The target is a HicA family toxin of a type II toxin-antitoxin system from Bacteroidota.

Target sequence: MPIKYSQAILDKMIKLLNEAGYELRFEKGNFNSGFCILEHKKVVVVNRFLDLEGRINTLSDIIPLLKIDPNMLSVESKKLYELALKEV

Starting nanobody (VHH) binder: DVQLVESGGGLVQAGGSLRLSCAASGFTLSKFIMYWGRQAPGKGREWVSGILRHDGSGAYASSVKGRFTISRDNAKNTLYLQMNNLKPEDTALYYCARRDPVSGGKLSDYWGQGTQVTVSS

Predicted starting complex, target first:
């Protein structure tokens, strides 16, 4: 579980995804079992009805599932990435 | 020692269903980054579905969304992939994986040996 839920943390997670070449979209979709990753297009689609806590928890668990080159990340984003990898 | 054993593969007609299992030992499955991947003949590995640690919900590649469902049973320490409406392009060796961080923000994956899924037209 993330320690703190804030818009600032969500914004940093979005920045991390953008730096890794991913576009994040919040869409109303066929929500059958969670979230969709369009890896060949580098798009992550998340249910737009998640609240702030839901969005942060979801991205915290999605980030480690993605193909991300940590050398593409800024220092701040790399620290956040390493935290997401460690959280269990 | 860490071990992942997949089962449930087989030959199935297009439109059919299969349920894959991945029995994990040597670690608590729900605490690690876990996913299903597949490798079709002559192709590289493709990520298929991952399970979110915090609530057990699924993330899916666009090619399988709406047809595949990932789940886990923590009491059995087992990861599942329910595959419905199977297509010939789903033919592949399916494997579960545990993804670990290593130094420098790099990742190291532990793979099972895989279970073959063959979908005939």
């Amino acid at each position: 579980m993330p320690i703190k839920y804030s818009q600032a943390i969500l914004d940093k997670m979005i920045k991390l995804l953008n730096e890794a070449g991913y576009e994040l979209r919040f869409e109303k979709g066929n929500f059958n079992s969670g979230f969709c990753i369009l890896e060949h297009k580098k798009v992550v689609v998340v249910n737009r009805f998640l609240d702030l806590e839901g969005r942060i928890n979801t991205l915290s668990d999605i980030i480690p599932l993605l193909k991300i080159d940590p050398n593409m990340l800024s220092v701040e984003s790399k620290k956040l990435y390493e935290l997401a990898l460690k959280e269990v | 020692d860490v071990q992942l054993v997949e089962s449930g593969g087989g030959l199935v007609q297009a439109g059919g269903s299969l349920r894959l299992s991945c029995a994990a030992s040597g670690f608590t499955l729900s605490k690690f980054i876990m996913y299903w991947g597949r490798q079709a003949p002559g192709k590289g590995r493709e990520w298929v579905s991952g399970i979110l640690r915090h609530d057990g919900s699924g993330a899916y590649a666009s090619s399988v969304k709406g047809r595949f469902t990932i789940s886990r049973d923590n009491a059995k320490n087992t990861l599942y992939l329910q595959m419905n409406n199977l297509k010939p392009e789903d033919t592949a060796l399916y494997y579960c994986a545990r993804r670990d961080p290593v130094s420098g923000g790099k990742l190291s994956d532990y793979w099972g040996q895989g279970t073959q899924v063959t979908v005939s037209s």

All structures and binding effects described here are predicted by computation, and none has been measured.

## Variant 1: I33M and R53F

The starting nanobody is the first template, the best design so far against which a variant is judged. Its I33, in CDR1, rests against target P64 and L65. Its R53, in CDR2, forms a salt bridge and a backbone hydrogen bond with target D61, and also bonds to the backbone of target A84.

Together, I33M and R53F are predicted to be severely damaging, and the variant cannot be placed reliably on the target. Phenylalanine cannot replace arginine's charged and polar side-chain contacts, which is a likely cause, though the methionine may contribute.

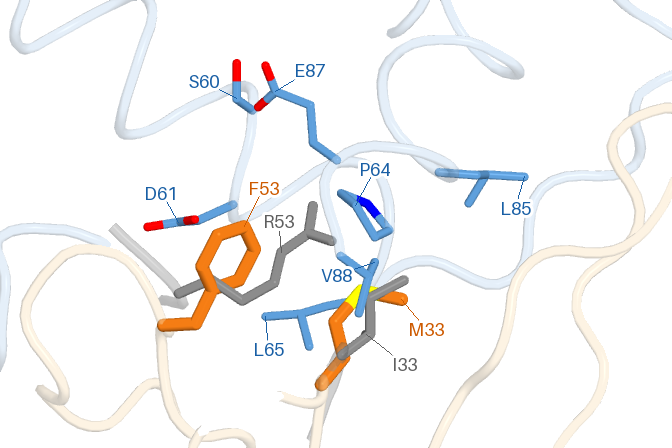
R53F and I33M near target D61, P64 and L65, with old side chains in gray, new ones in orange and target residues in blue. These views use one predicted model apiece and draw its polar contacts as dashes; a bond that most other predictions lack is treated as absent in the text.

## Variant 2: A59R and P101Y

Binder A59, in CDR2, grazes target F35, I37 and L65, while P101, in CDR3, lies against target L85. A59R and P101Y enlarge both side chains.

The modelled interaction gets much weaker, and no dependable binding arrangement emerges. Arginine may bring an unpaired charge into a nonpolar patch, or tyrosine may be too large beside L85. The template stays as it is.

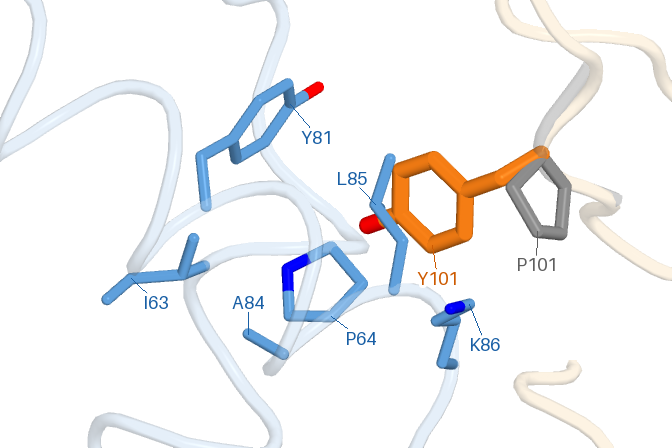
P101Y, laid onto the template's pose, near target Y81, A84 and L85.

## Variant 3: G105L

G105L adds a branched hydrocarbon side chain to CDR3, where the glycine only brushes target P70, Y81, E82 and L85.

This mutation is predicted to boost binding. The leucine settles against target P70, K78, Y81 and E82. It probably covers a helical surface that glycine leaves bare, since even charged residues such as lysine and glutamate offer nonpolar stems for packing. The variant becomes the template.

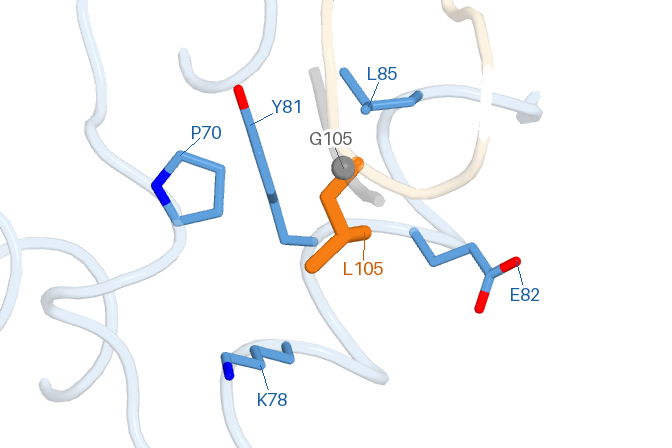
G105L among target P70, K78, Y81 and E82.

## Variant 4: G50D

Binder G50, in CDR2, makes only glancing contact with target L65. G50D gives it a short acidic side chain.

The change is predicted to destabilize the complex greatly, leaving no trustworthy model of the contacts, and is dropped. There may be little room here, and a carboxylate next to leucine would likely lose water without gaining a polar partner.

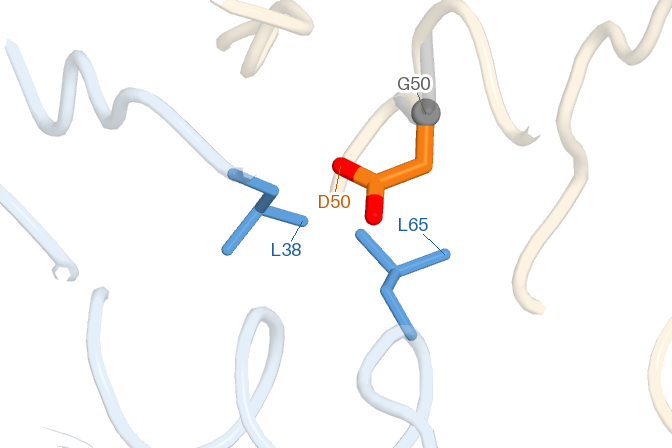
G50D, superimposed on the template's pose, near target L38 and L65.

## Variant 5: H54R and G58A

H54R and G58A both fall in CDR2. Binder H54 lies against target N57 and D61, hydrogen bonding to the backbone of N57 and, through both its own backbone and side chain, to D61. G58 lightly touches target G34 and F35.

The pair is predicted to be strongly deleterious, and the binding geometry becomes uncertain. Although arginine complements aspartate in charge, it may be too long to reproduce histidine's bonds. Alanine could also strain the loop, and the two effects cannot be separated.

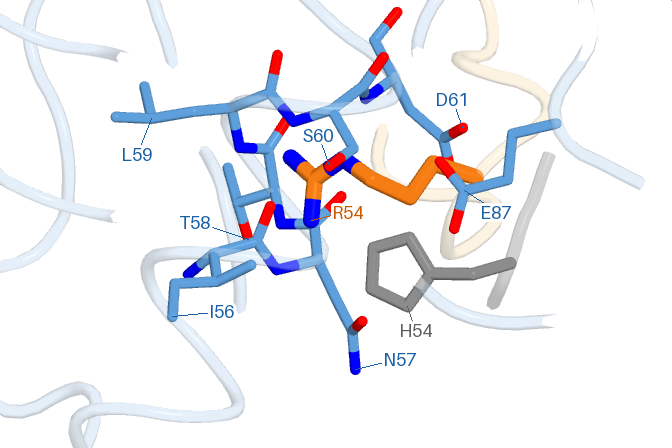
H54R, laid onto the template's pose, beside target N57, T58 and D61.

## Variant 6: D55G and S108G

D55G in CDR2 and S108G in CDR3 remove the side chains of binder residues that have no consistent contact with the target.

The mutations are predicted to diminish binding sharply, with no reliable placement of the nanobody. Direct contacts do not explain this. One possibility is that the extra glycines loosen the loops that hold neighboring contact residues in position.

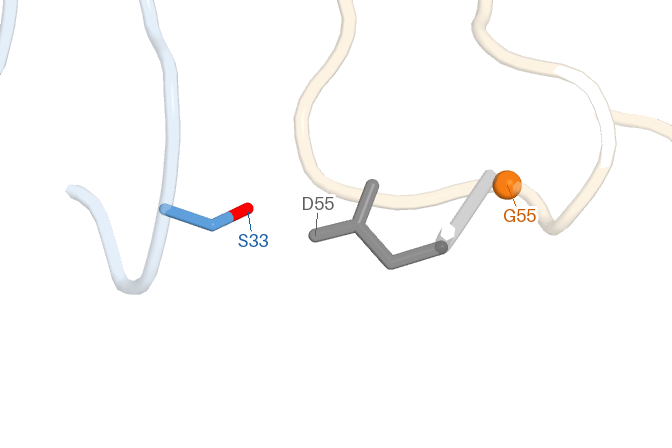
D55G, overlaid on the template's pose, with target S33.

## Variant 7: L52H and R53K

L52H makes a nonpolar CDR2 residue polar, and R53K exchanges one positive side chain for another. In the template, L52 nestles against target T58 and D61, while R53 pairs with D61 and bonds to the backbones of target A84 and E87.

The modelled interaction becomes far weaker, and the new contacts cannot be assigned with confidence. Histidine may fit poorly in leucine's space, while lysine probably cannot sustain all of arginine's bonds.

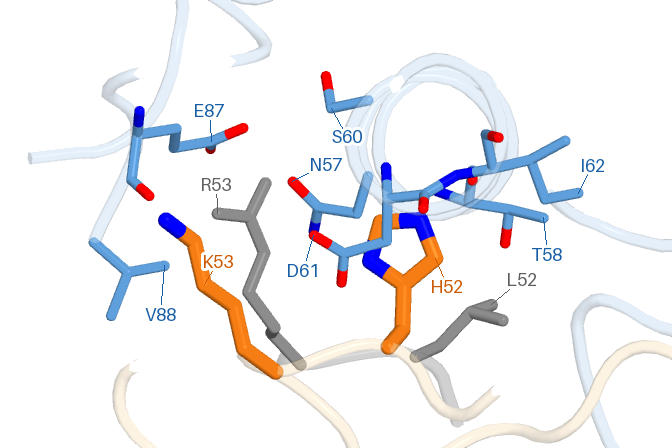
L52H and R53K, laid onto the template's pose, near target T58, D61 and E87.

## Variant 8: R53Y and H54T

R53Y and H54T replace the adjacent CDR2 residues that hydrogen bond to target D61. R53 also reaches the target backbone at A84 and E87, and H54 at N57.

This combination is predicted to be highly damaging, and it yields no convincing complex. Both replacements can form hydrogen bonds, but tyrosine lacks arginine's charge and threonine lacks histidine's reach, so polarity alone seems insufficient around D61.

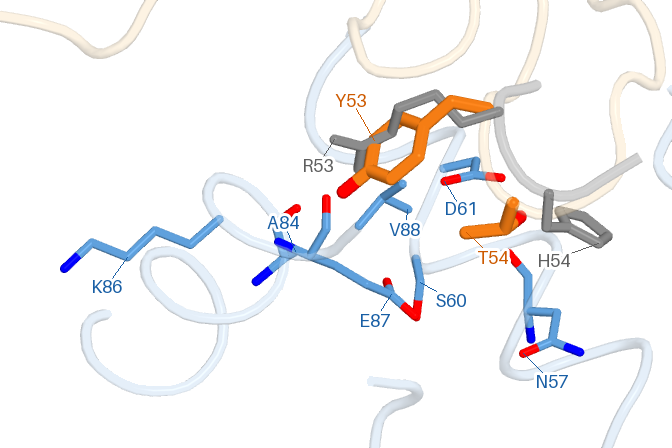
R53Y and H54T, superimposed on the template's pose, near target N57, D61 and A84.

## Variant 9: G58D

G58D places an aspartate in CDR2, where the template's glycine skims target G34 and F35.

On its own, the mutation is predicted to destabilize the complex severely, and the nanobody's position is unresolved. In the starting design, G58 makes backbone hydrogen bonds with target S33 and F35. Such a close approach may leave no space for a side chain, or may need a backbone shape that glycine adopts most easily.

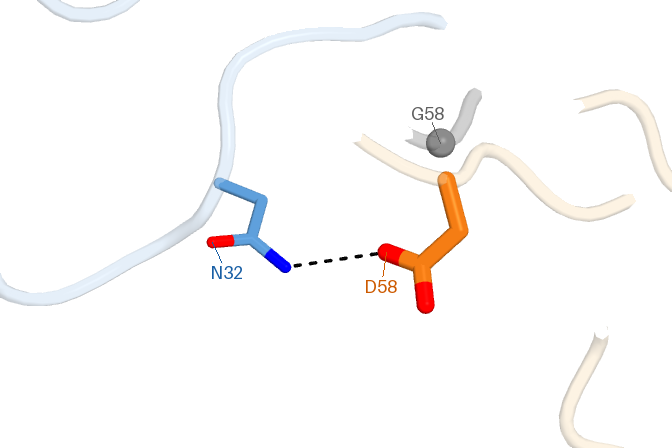
G58D with target N32.

## Variant 10: L105F

L105F puts an aromatic ring in place of the CDR3 leucine that sits against target P70, K78, Y81 and E82.

The swap is predicted to diminish binding, so leucine stays. Phenylalanine keeps the contacts with P70, K78 and E82 but loses Y81, and elsewhere binder K65 loses contact with target F31. The flat, rigid ring probably follows this surface less well than a branched chain does.

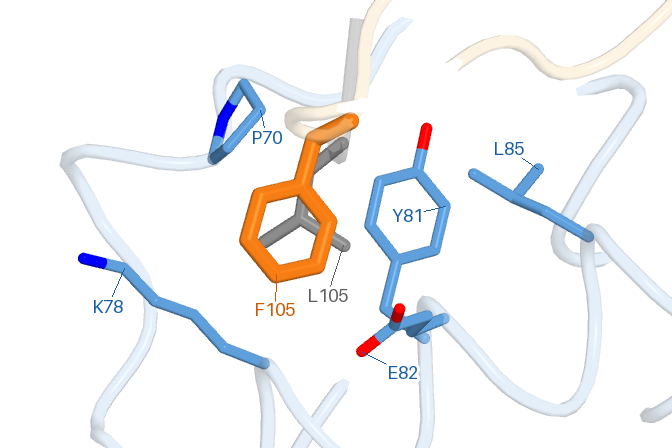
L105F beside target P70, K78, Y81 and E82.

## Variant 11: H54Y and L105G

H54Y enlarges the CDR2 ring that bonds to target N57 and D61. L105G removes the CDR3 side chain covering target P70, K78, Y81 and E82.

The result is predicted to be very deleterious, with no credible bound arrangement. Losing the leucine presumably gives back its earlier gain. However, the starting design forms a modelled complex with glycine there, which suggests that tyrosine also disturbs the bonding around D61.

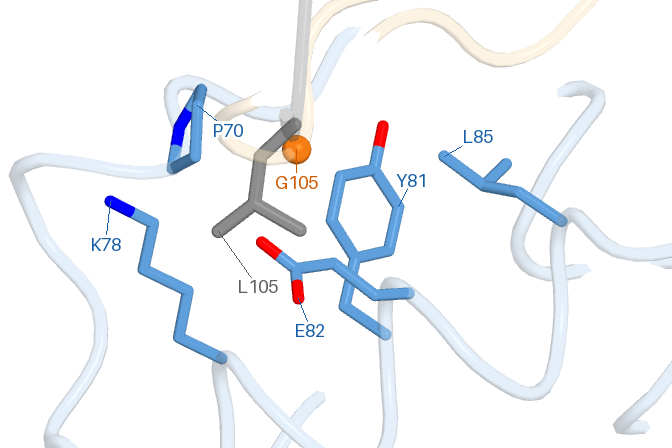
L105G near target P70, K78, Y81 and E82.

## Variant 12: R53L

R53L alone puts a nonpolar side chain in place of the CDR2 arginine that links target D61 with the backbones of target A84 and E87.

The modelled interaction weakens drastically, and no well-defined pose remains. Leucine's side chain can form neither a salt bridge nor hydrogen bonds. With no second mutation involved, this is more direct evidence that the interface relies on arginine's polar contacts.

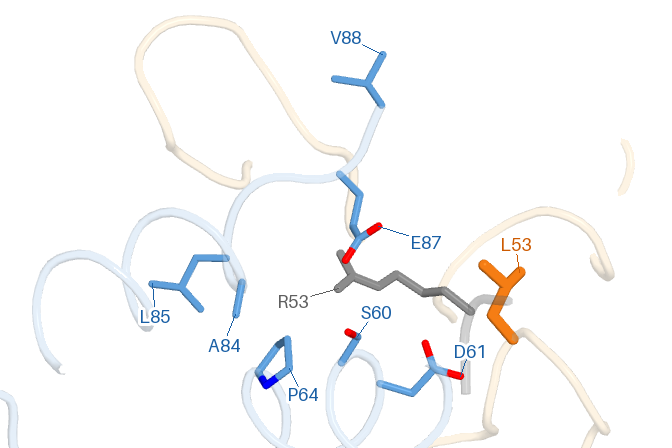
R53L near target D61, A84 and E87.

## Variant 13: R99D

Binder R99, in CDR3, hydrogen bonds to the backbone of target P64 and L65. R99D shortens the side chain and reverses its charge.

The mutation is predicted to be severely damaging, and the variant's contacts cannot be determined. Backbone carbonyl oxygens need a hydrogen bond donor, so aspartate, an acceptor, would probably leave them unpartnered and might repel them.

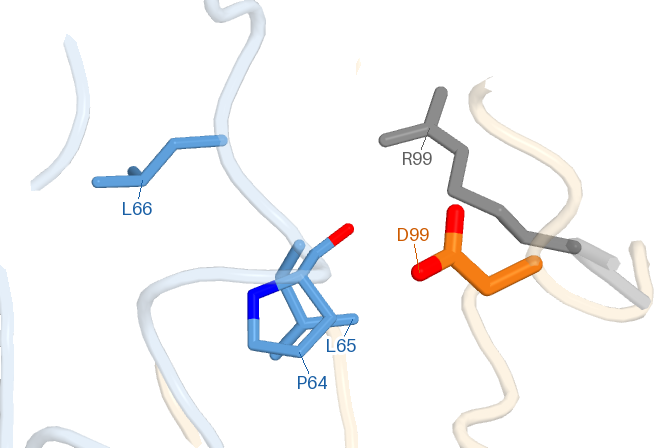
R99D, laid onto the template's pose, near target P64, L65 and L66.

## Variant 14: R53K

R53K now appears without L52H. It keeps a positive charge where arginine forms the salt bridge to target D61 and bonds to target A84 and E87.

The change is predicted to be deleterious, though less so than R53L, and is not kept. Lysine retains the bond from its own backbone to D61 and the bond to the E87 backbone, but loses the salt bridge and the A84 bond. Binder I33 and H54 gain contacts with target V88 and T58 respectively, while binder K65 loses target F31. Charge alone appears insufficient: arginine's broad, forked tip can probably span partners that lysine's single amino group cannot.

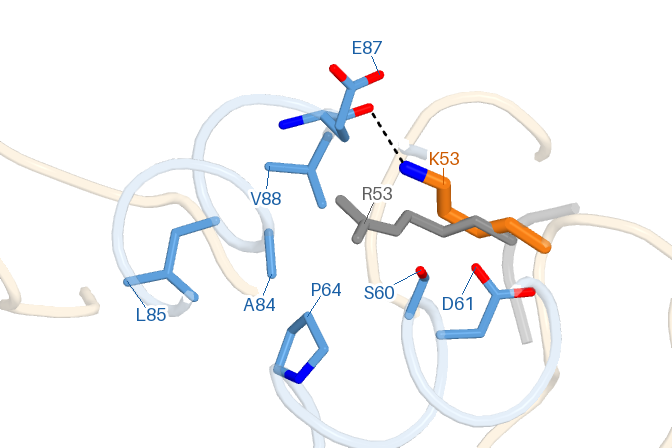
R53K beside target D61, A84 and E87.

## Variant 15: F32R and P101A

F32R changes a CDR1 residue with no lasting target contact. P101A trims the CDR3 proline that leans on target L85.

The pair is predicted to be beneficial and joins L105 in the new template. R32 still makes no persistent contact, and A101 still touches L85. Elsewhere, binder I33 gains contact with target L85 and binder A59 with target I37, while H54 loses its packing against target D61. The gain may come from a small resettling of the loops, but neither mutation can be credited alone.

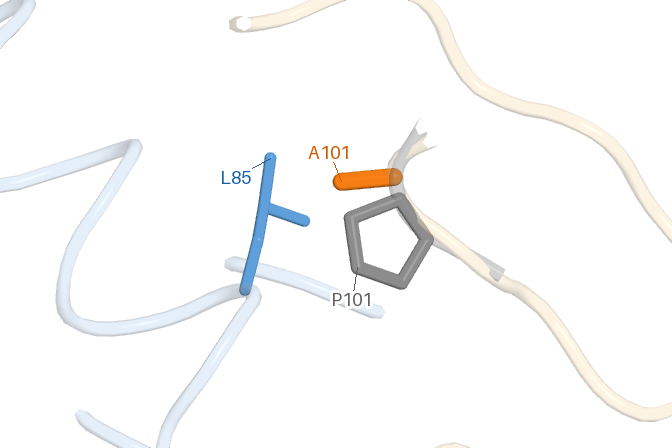
P101A next to target L85.

## Variant 16: G58A and L105G

In this template, binder G58 forms a backbone-to-backbone hydrogen bond with target F35, and L105 covers target P70, K78, Y81 and E82. G58A adds a methyl group, and L105G removes a side chain.

Together they are predicted to destabilize the complex greatly, and the nanobody has no dependable placement. Lost leucine packing probably contributes, while alanine may disturb the close approach of CDR2 to the target strand.

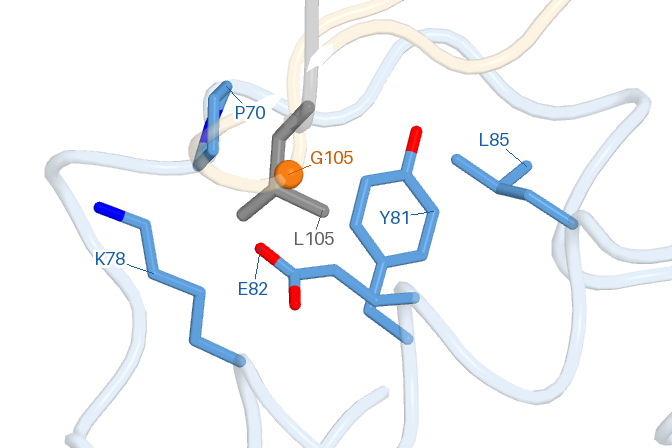
L105G among target P70, K78, Y81 and E82.

## Variant 17: G58L

G58L puts a bulky nonpolar side chain at the CDR2 position whose backbone pairs with target F35.

The modelled interaction gets far weaker, with no reliable structure to inspect, and the template is unchanged. Since acidic and nonpolar replacements both fare badly on their own, the likely constraint is space or backbone shape.

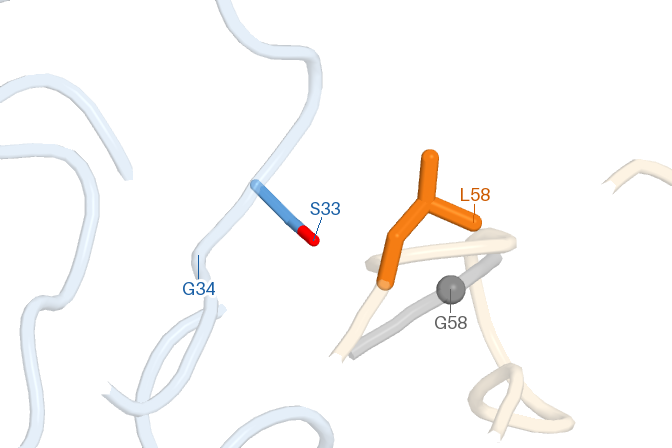
G58L near target S33 and G34.

## What the predictions favor

The best design is variant 15, which carries F32R, P101A and G105L. It is predicted to bind much better than the starting nanobody, with moderate confidence in its modelled interface.

Final sequence: DVQLVESGGGLVQAGGSLRLSCAASGFTLSKRIMYWGRQAPGKGREWVSGILRHDGSGAYASSVKGRFTISRDNAKNTLYLQMNNLKPEDTALYYCARRDAVSGLKLSDYWGQGTQVTVSS

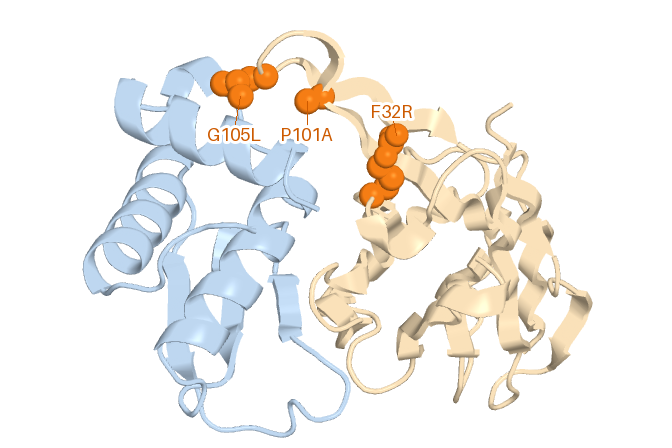
The final complex, with the target in pale blue, the binder in pale orange and the side chains changed by F32R, P101A and G105L as orange spheres.

The predictions favor a precise polar fit around target D61. Binder position 53 does best with arginine, which joins D61 to the backbone of target A84. Beside it, H54 bonds to target N57 and D61, and L52 supplies nonpolar packing, although both are changed only in combinations. In CDR3, a long hydrogen bond donor, R99, suits the backbone of target P64.

Along the target strand, binder G58 and framework Y60 pair backbone to backbone with target F35, and Y60 also with target I37. Glycine is favored at binder position 58, and at position 50 near target L65. On the target's helical surfaces, modest nonpolar side chains provide the packing: binder I33 against P64, L65 and L85, binder A101 and L107 against L85, and binder L105 against P70, K78, Y81 and E82.

The predictions argue against replacing binder R53, even with lysine, adding a side chain at 58, placing aspartate at 50 or 99, or using glycine or phenylalanine at 105. They also advise care with loop residues that seem to touch nothing, since changing D55 and S108 together to glycine carries a large predicted cost.